# Side-chain replacements in a minibinder against an SRPBCC family protein

Target, an SRPBCC family protein: MTTLNGSILISRPVEEVFDFVADERNEPAYNPQMRSVEKTTPGPIGVGTLWHVVTTSRRRATPFELEVTEYTRPSRLGSMTRMASADITGTLTFVPHGRGALMSWSWDLRLKGMLKLATPLFALLGRRQEQRIWSRLKVHLESGG

Starting minibinder: DLDDRELAELIVEIIARAGIDSGDPERAIEALEKAADLFEPFGYDHVYDAAQREINRVERELRRRRRR

In silico complex, binder last:
Amino acid sequence: MTTLNGSILISRPVEEVFDFVADERNEPAYNPQMRSVEKTTPGPIGVGTLWHVVTTSRRRATPFELEVTEYTRPSRLGSMTRMASADITGTLTFVPHGRGALMSWSWDLRLKGMLKLATPLFALLGRRQEQRIWSRLKVHLESGG
Amino acid sequence: DLDDRELAELIVEIIARAGIDSGDPERAIEALEKAADLFEPFGYDHVYDAAQREINRVERELRRRRRR
């Protein structure tokens, strides 16, 4: 198990940042690797919400599901993704910071099988990807997006 | 300092070598397919093809050596 951590300051109100991020259907607007996201559970977004995610892979579109495991508006969002290759679980936290929000992520990455042999390299790649995605979110929200 | 493409290629090399060293290249291919699924959100769709090329290269070398 390897933990991916980081934080980013977004110059938007914390409730706005939380609500935008908590709706996974917004992620394609700032994550170019996601083609579509569909909510497959009825009712409002909360614990137990399932998101069906389709990526933009040129080779094949590989869908996966993300489950909301924690939901405390506007401060905390937890999720879990189970794949053949890995289990990814963790949380986003949101704290008011001046007029903006400090968003922090903490993901536990559990690689399966032979992939474990390359855990440090997967972790490094994952940390870089997380920073890039959340930097795109910052730009999107701060530009009125 | 390795870029993301170089890191992905190194991951592929580590997994392919481990499978070949264990005498089970099919297991290495299976693991590389699972790695490709994990890399798909990053857009590195060449990872599986790179792994297959590396396995084929090593298998060809092993066949050449056994013919002697």

None of these binders was made or assayed, and all structures and binding effects are predictions.

## The first two binder helices

The first variant was Asp3→Thr + Leu7→Val. The binder's Asp3 grazed target Arg128, and Leu7, in helix 1, rested against target Leu124. The predicted effect was positive, and this variant became the working design, the basis for further replacements. Thr3 stayed peripheral, while Val7 reached target Leu121, Leu124 and Leu125. A compact side chain may fit this leucine patch better, although neither replacement was tried alone.

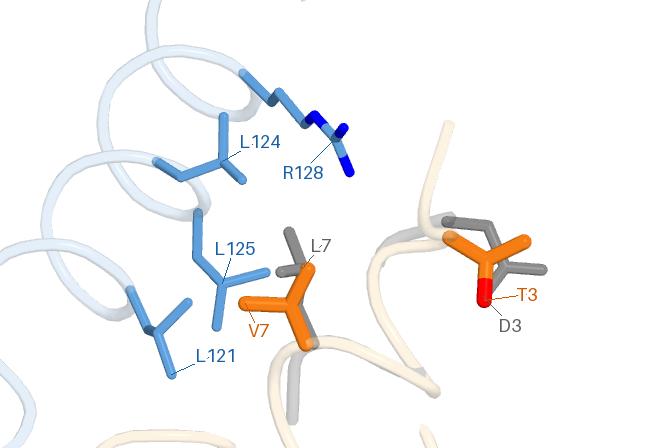
Leu7→Val and Asp3→Thr near target Leu121, Leu124, Leu125 and Arg128, with old side chains gray, new ones orange and target residues blue. Only one of the repeated predictions is pictured each time, with dashes for its possible hydrogen bonds; some don't hold up in repeat predictions, and the text doesn't count them.

Lys34→Asn + Ala36→Tyr altered helix 2, where Lys34 touched target Ala84 and Ala36 had no steady partner. The pair was predicted to be neutral and was not kept. Asn34 still met Ala84 and Tyr36 reached target Arg60, but binder Asp37 lost its salt bridge to that arginine. Gains and losses may have cancelled.

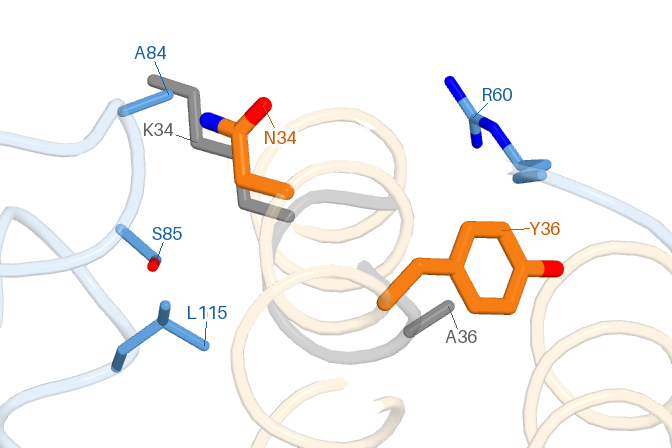
Lys34→Asn and Ala36→Tyr beside target Arg60, Ala84 and Ser85.

In Ile11→Val + Tyr48→Trp + Asp49→Glu, Ile11 had nestled among target Ala118, Leu121 and Phe122. In helix 3, Tyr48 had leaned on target Arg59 and Asp49 had formed a salt bridge with it. Binding was predicted to weaken. Val11 and Trp48 kept the same partners, but Glu49 lost the bridge. That loss, or poorer filling by the smaller valine, could be responsible.

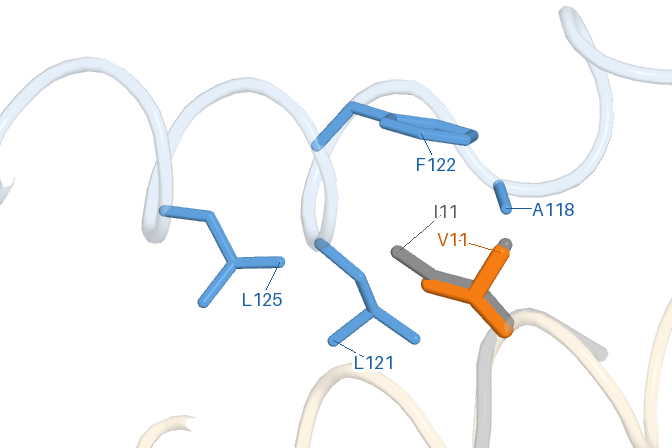
Ile11→Val against target Ala118, Leu121 and Phe122.

Ala28→Asp + Asp37→Glu replaced an alanine at the edge of target Met114 and the aspartate paired with target Arg60. The predicted effect was strongly negative. Glu37 turned to target Met83 and hydrogen-bonded with Ser85, while binder Ile15 and Arg27 lost hold of target Leu115 and Met114, respectively. The charge of Asp28 may have disturbed that nonpolar patch.

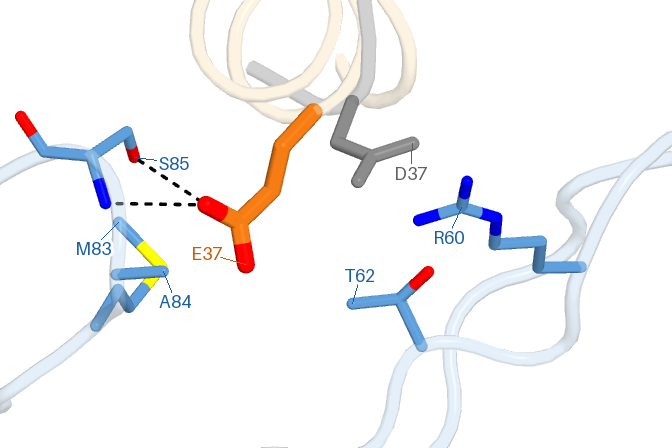
Asp37→Glu among target Arg60, Met83 and Ser85.

Asp4→Glu + Ile11→Val + Phe39→Gly involved Ile11 again, along with Asp4, which bridged target Arg128 and Arg132, and Phe39, which covered target Phe122 and Leu125. The combination was predicted to destabilize the complex. Glu4 remained ion-paired only with Arg132, and Gly39 made no lasting contact. Removing the ring probably left nonpolar surface uncovered, and glycine also favors helices poorly.

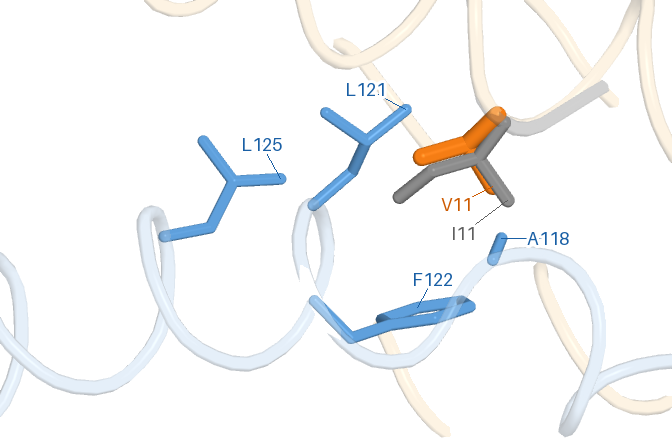
Ile11→Val near target Ala118, Leu121, Phe122 and Leu125.

## Helix 2 and its neighbors

Ala31→Leu + Glu40→Tyr + Phe42→Ile lay entirely in helix 2. Ala31 had touched target Met114, Glu40 had hydrogen-bonded to Ser57 and Thr62, and Phe42 had contacted Leu125 and Gln129. This set was predicted to be deleterious. Tyr40 found hydrogen bonds to target Thr56 and Ser57, and Leu31 stayed on Met114, but Ile42 only skimmed Gln129. Crowding at position 31 or altered packing at 42 may have outweighed the new bonds.

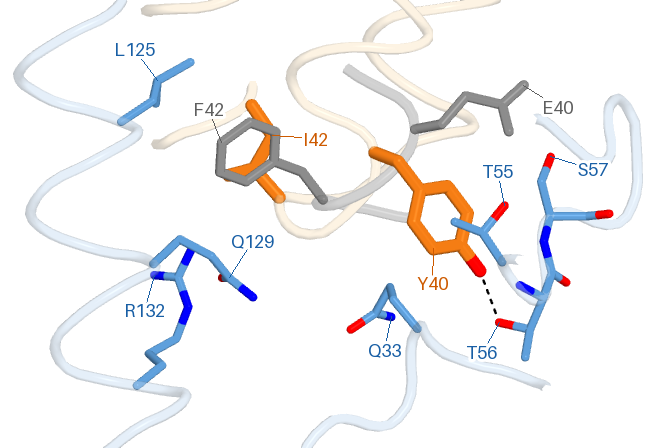
Glu40→Tyr and Phe42→Ile near target Thr55, Thr56, Ser57, Leu125 and Gln129.

Ala18→Val + Ala31→Ile + Lys34→Arg enlarged Ala18, which skirted target Met114 and Leu117, Ala31 on Met114, and Lys34 on Ala84. Weaker binding was predicted. Val18 and Ile31 both gained nonpolar contact, whereas Arg34 sat loosely and Glu40 lost its bond to target Thr62. The space around Met114 may suit small residues, since added bulk brought no net benefit.

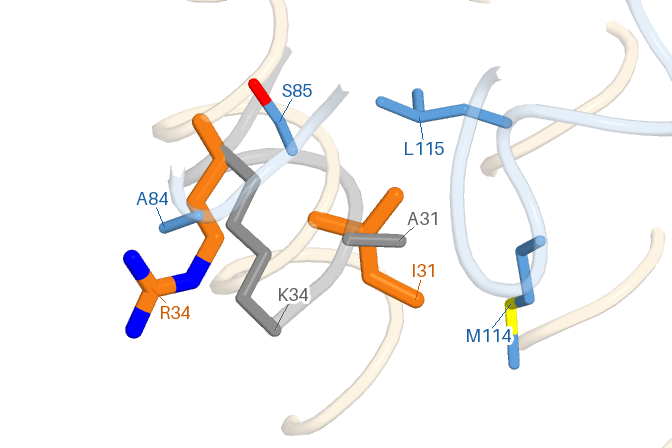
Ala31→Ile and Lys34→Arg with target Ala84, Ser85, Met114 and Leu115.

Asp4→Tyr + Phe42→Tyr changed the aspartate held by target Arg128 and Arg132 and the ring lying against Leu125 and Gln129. It was predicted to destabilize the complex severely. Tyr4 lay along target Leu124, Leu125 and Arg128 without salt bridges, and Tyr42 retained only Gln129. The backbone hydrogen bond from binder Leu2 to Arg128 also disappeared. An aromatic ring probably cannot substitute for a carboxylate beside these arginines.

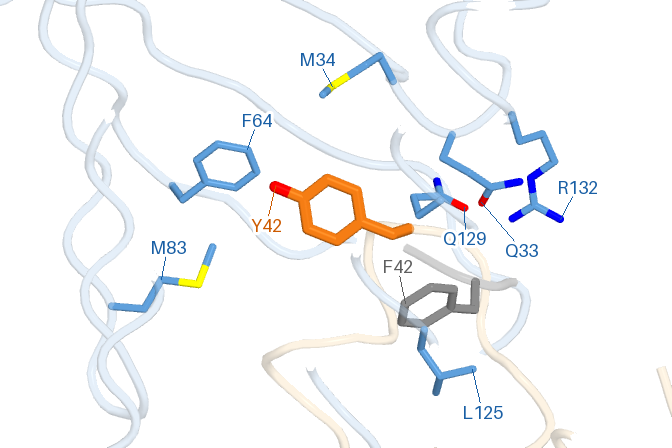
Phe42→Tyr near target Gln33, Leu125 and Gln129.

Thr3→Glu + Phe42→Gln exchanged the threonine on the fringe of target Arg128 and the same phenylalanine. No appreciable change in binding was predicted, and the working design stood. Glu3 formed no salt bridge, and Gln42 only brushed target Gln33 and Gln129. The ring therefore seemed dispensable in this setting, perhaps because glutamine suits those polar neighbors.

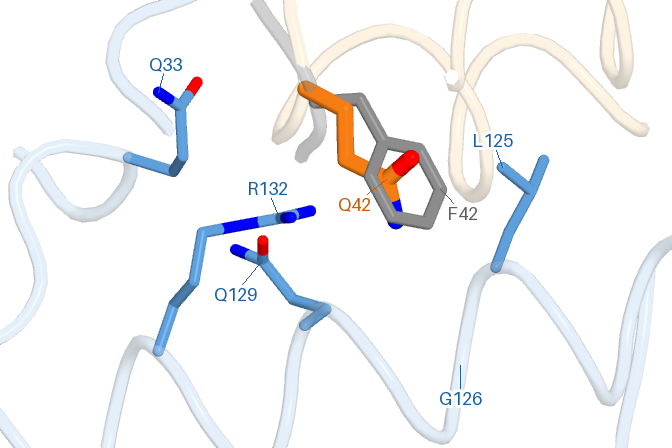
Phe42→Gln near target Gln33, Leu125 and Gln129.

## The polar loops and the nonpolar face

Glu40→Val + Asp49→Glu concerned the hydrogen bonds to target Ser57 and Thr62 and the salt bridge to Arg59. The predicted effect was negligible, so neither was retained. Val40 settled against target Thr55 and Thr62, while Glu49 hardly reached Arg59. These polar links appeared replaceable, which points to position 11 or 48 as the source of the earlier loss involving Glu49.

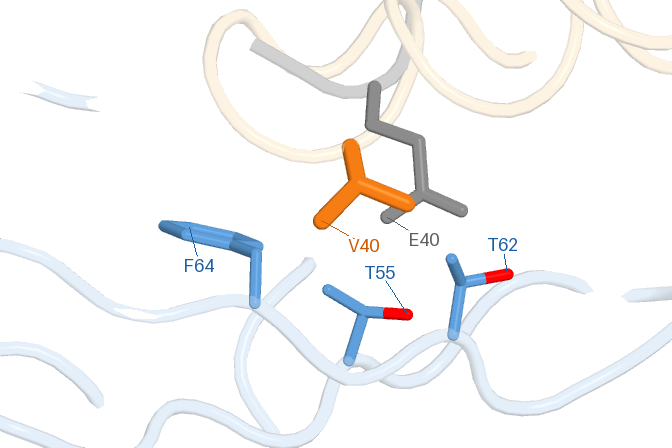
Glu40→Val near target Thr55 and Thr62, with the old binder overlaid on the new pose.

Before Val7→Asp + Leu38→Tyr + Asp45→Asn, Val7 occupied the leucine patch, Leu38 met target Ser85 and Phe122, and Asp45 formed a salt bridge with target Arg58. The variant was predicted to weaken binding greatly. Asp7 paired with Arg128 but remained against Leu121 and Leu125, where burying a charge is likely costly. Tyr38 extended to target Ala86 and Leu109, Asn45 lost the bridge, and the Leu2 backbone bond was lost.

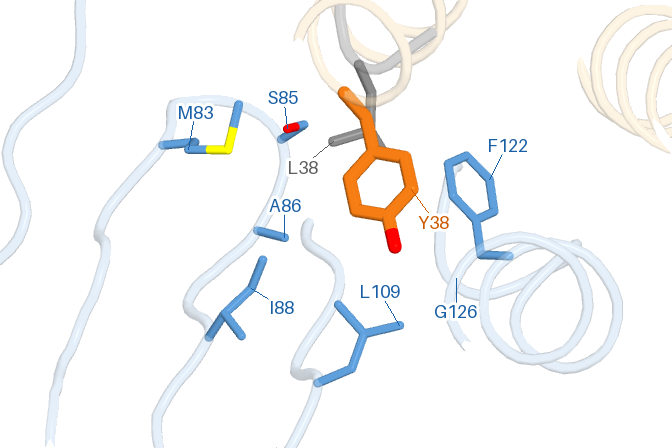
Leu38→Tyr among target Ser85, Ala86, Leu109 and Phe122.

Ala28→Glu + Glu40→Lys + Asp45→Glu affected residues that had faced target Met114, the Ser57 and Thr62 hydroxyls, and Arg58, respectively. The predicted effect was sharply negative. No reliable binding arrangement emerged, so contacts could not explain it. An acid beside Met114 and a lysine near the arginine-rich target loop were both plausible liabilities.

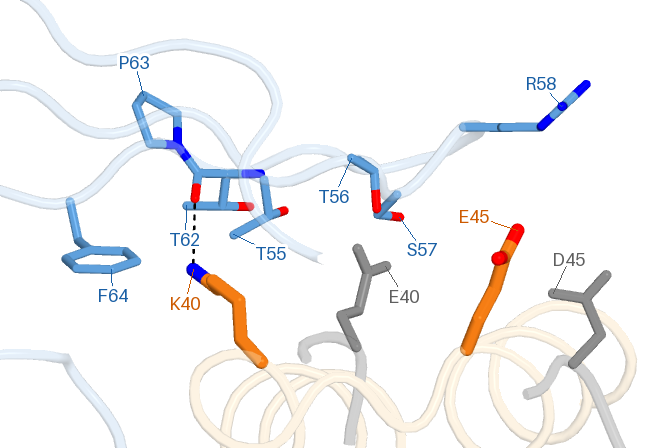
Glu40→Lys and Asp45→Glu near target Ser57, Arg58 and Thr62.

Leu10→Trp + Ile11→Val + Asp45→Glu changed a leucine marginally touching target Leu121, the neighboring isoleucine on Ala118, Leu121 and Phe122, and the partner of Arg58. This was predicted to be deleterious. Trp10 added little, Val11 kept its neighbors and Glu45 preserved the bridge, although Glu40 lost its bond to target Thr62. The contacts explained little, but every Val11 variant fared worse, consistent with underfilling.

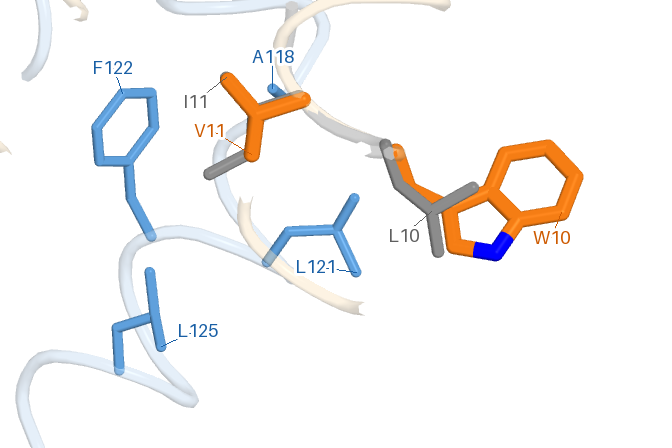
Ile11→Val and Leu10→Trp beside target Ala118, Leu121 and Phe122.

Ile11→Phe + Ala35→Val + Leu38→Phe enlarged residues around target Phe122, which Ile11 and Leu38 contacted and Ala35 approached, along with Leu115. Marked destabilization of the complex was predicted. The binder shifted: Phe11 left Phe122 and reached target Pro120, while Phe38 reached Leu111 and Leu115. Binder Val7 and Ile15 lost leucine contacts, suggesting an overfilled core.

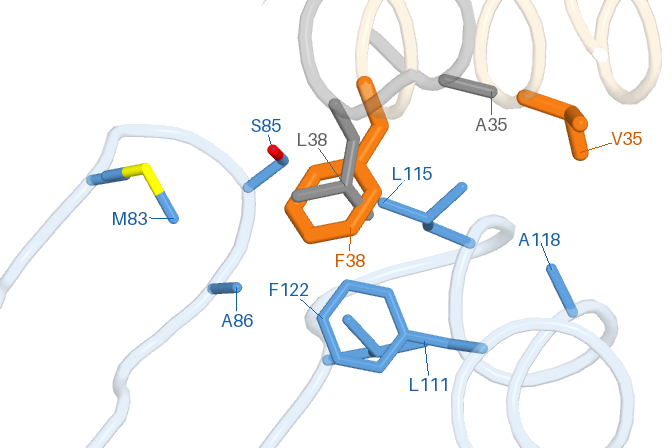
Leu38→Phe and Ala35→Val near target Leu111, Leu115, Ala118 and Phe122.

## The margins of the interface

Gly19→Tyr + Tyr44→Met replaced a helix 1 glycine lightly touching target Met114 and a loop tyrosine lightly touching Leu125. The predicted effect was negative. Tyr19 settled on Met114, and Met44 on Leu125 and Gln129, but binder Arg27 and Ala31 lost Met114, and Asp49 lost its salt bridge. The new ring may have displaced existing contacts.

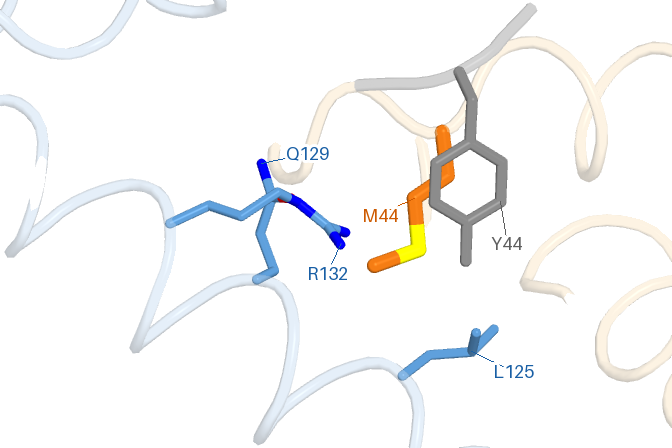
Tyr44→Met near target Leu125, Gln129 and Arg132, with the old binder overlaid on the new pose.

Ile11→Pro + Phe42→Leu + Tyr44→Gln changed the isoleucine on target Ala118, Leu121 and Phe122, together with two aromatic residues near Leu125. Binding was predicted to be far weaker. The binder could not be placed with confidence. Proline lacks the amide hydrogen needed within a helix and may have distorted helix 1.

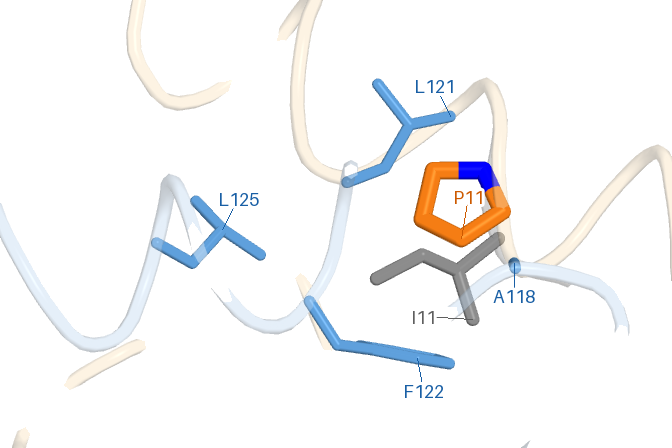
Ile11→Pro with target Ala118, Leu121 and Phe122.

Thr3→Trp + Asp45→Gln altered the threonine bordering target Arg128 and the aspartate bridging Arg58. The pair was predicted to be highly deleterious. Both new side chains made only glancing contact, and the Arg58 bridge and the Leu2 backbone bond to Arg128 were lost. Either loss could have loosened the complex.

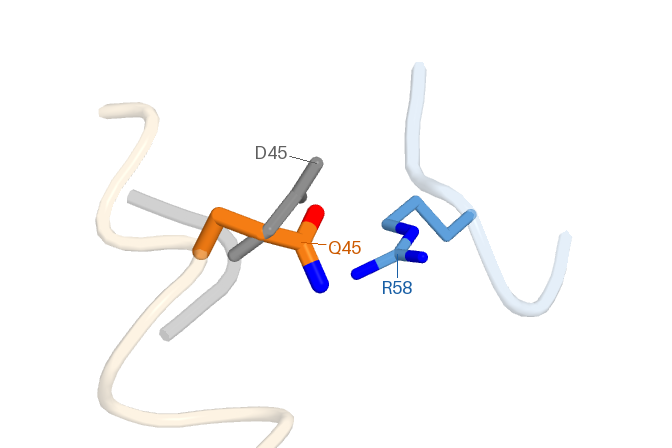
Asp45→Gln beside target Arg58, with the old binder overlaid on the new pose.

Lys34→Asn + Ala36→Tyr + Pro41→Leu combined the earlier pair, at a lysine on target Ala84 and an unengaged alanine, with a helix 2 proline that grazed target Gln33 and Gln129. It was predicted to strengthen binding and became the working design. Asn34 touched Ala84 and Ser85, Tyr36 had no steady partner, and Leu41 lightly met target Met83, Ile88 and Gln129. Because the pair alone had been neutral, Pro41→Leu appeared decisive in this background, perhaps by regularizing the helix.

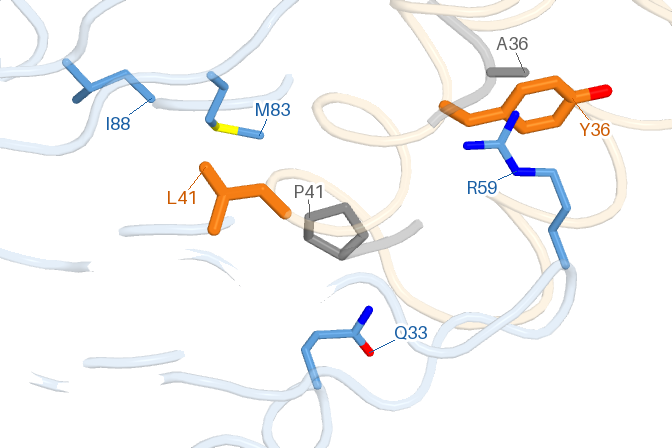
Pro41→Leu and Ala36→Tyr near target Gln33, Arg59, Met83 and Ile88.

## What the predictions favor

The best design carried Asp3→Thr + Leu7→Val + Lys34→Asn + Ala36→Tyr + Pro41→Leu. It had a confidently modelled interface and was predicted to bind far better than the starting binder.

Final minibinder: DLTDREVAELIVEIIARAGIDSGDPERAIEALENAYDLFELFGYDHVYDAAQREINRVERELRRRRRR

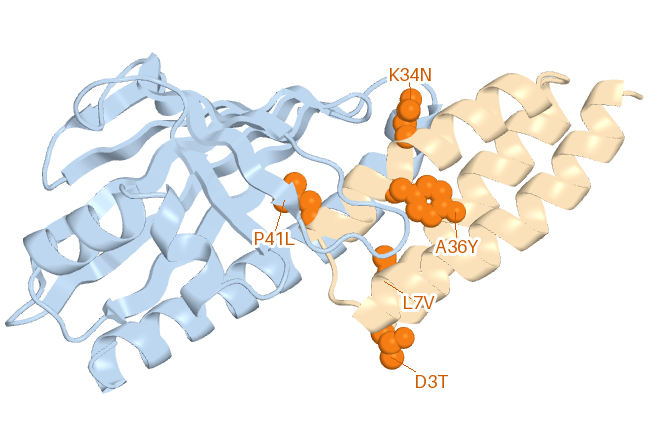
The final complex, with the target pale blue, the binder pale orange and side chains that differ from the start as orange spheres.

Although replacements came in groups, the predictions favored close-fitting nonpolar cover of the target surface from Met114 to Leu125. Binder Val7, Ile11, Ile15, Leu38 and Phe39 supplied it, with small alanines at 28, 31 and 35. Leucine was preferred to proline at 41. Binder positions 40 and 42 each tolerated a quite different side chain, although Phe42 contacted target Leu109, Phe122, Leu125 and Gly126 in the final model.

Around this core, the predictions favored binder Asp4 against target Arg128 and Arg132, Asp45 against Arg58, and an intact Leu2 backbone bond to Arg128. They argued against acids at binder positions 7 and 28, shrinking Ile11 or Phe39, proline within helix 1, neutralizing Asp4 or Asp45, and extra bulk around target Met114 and Phe122.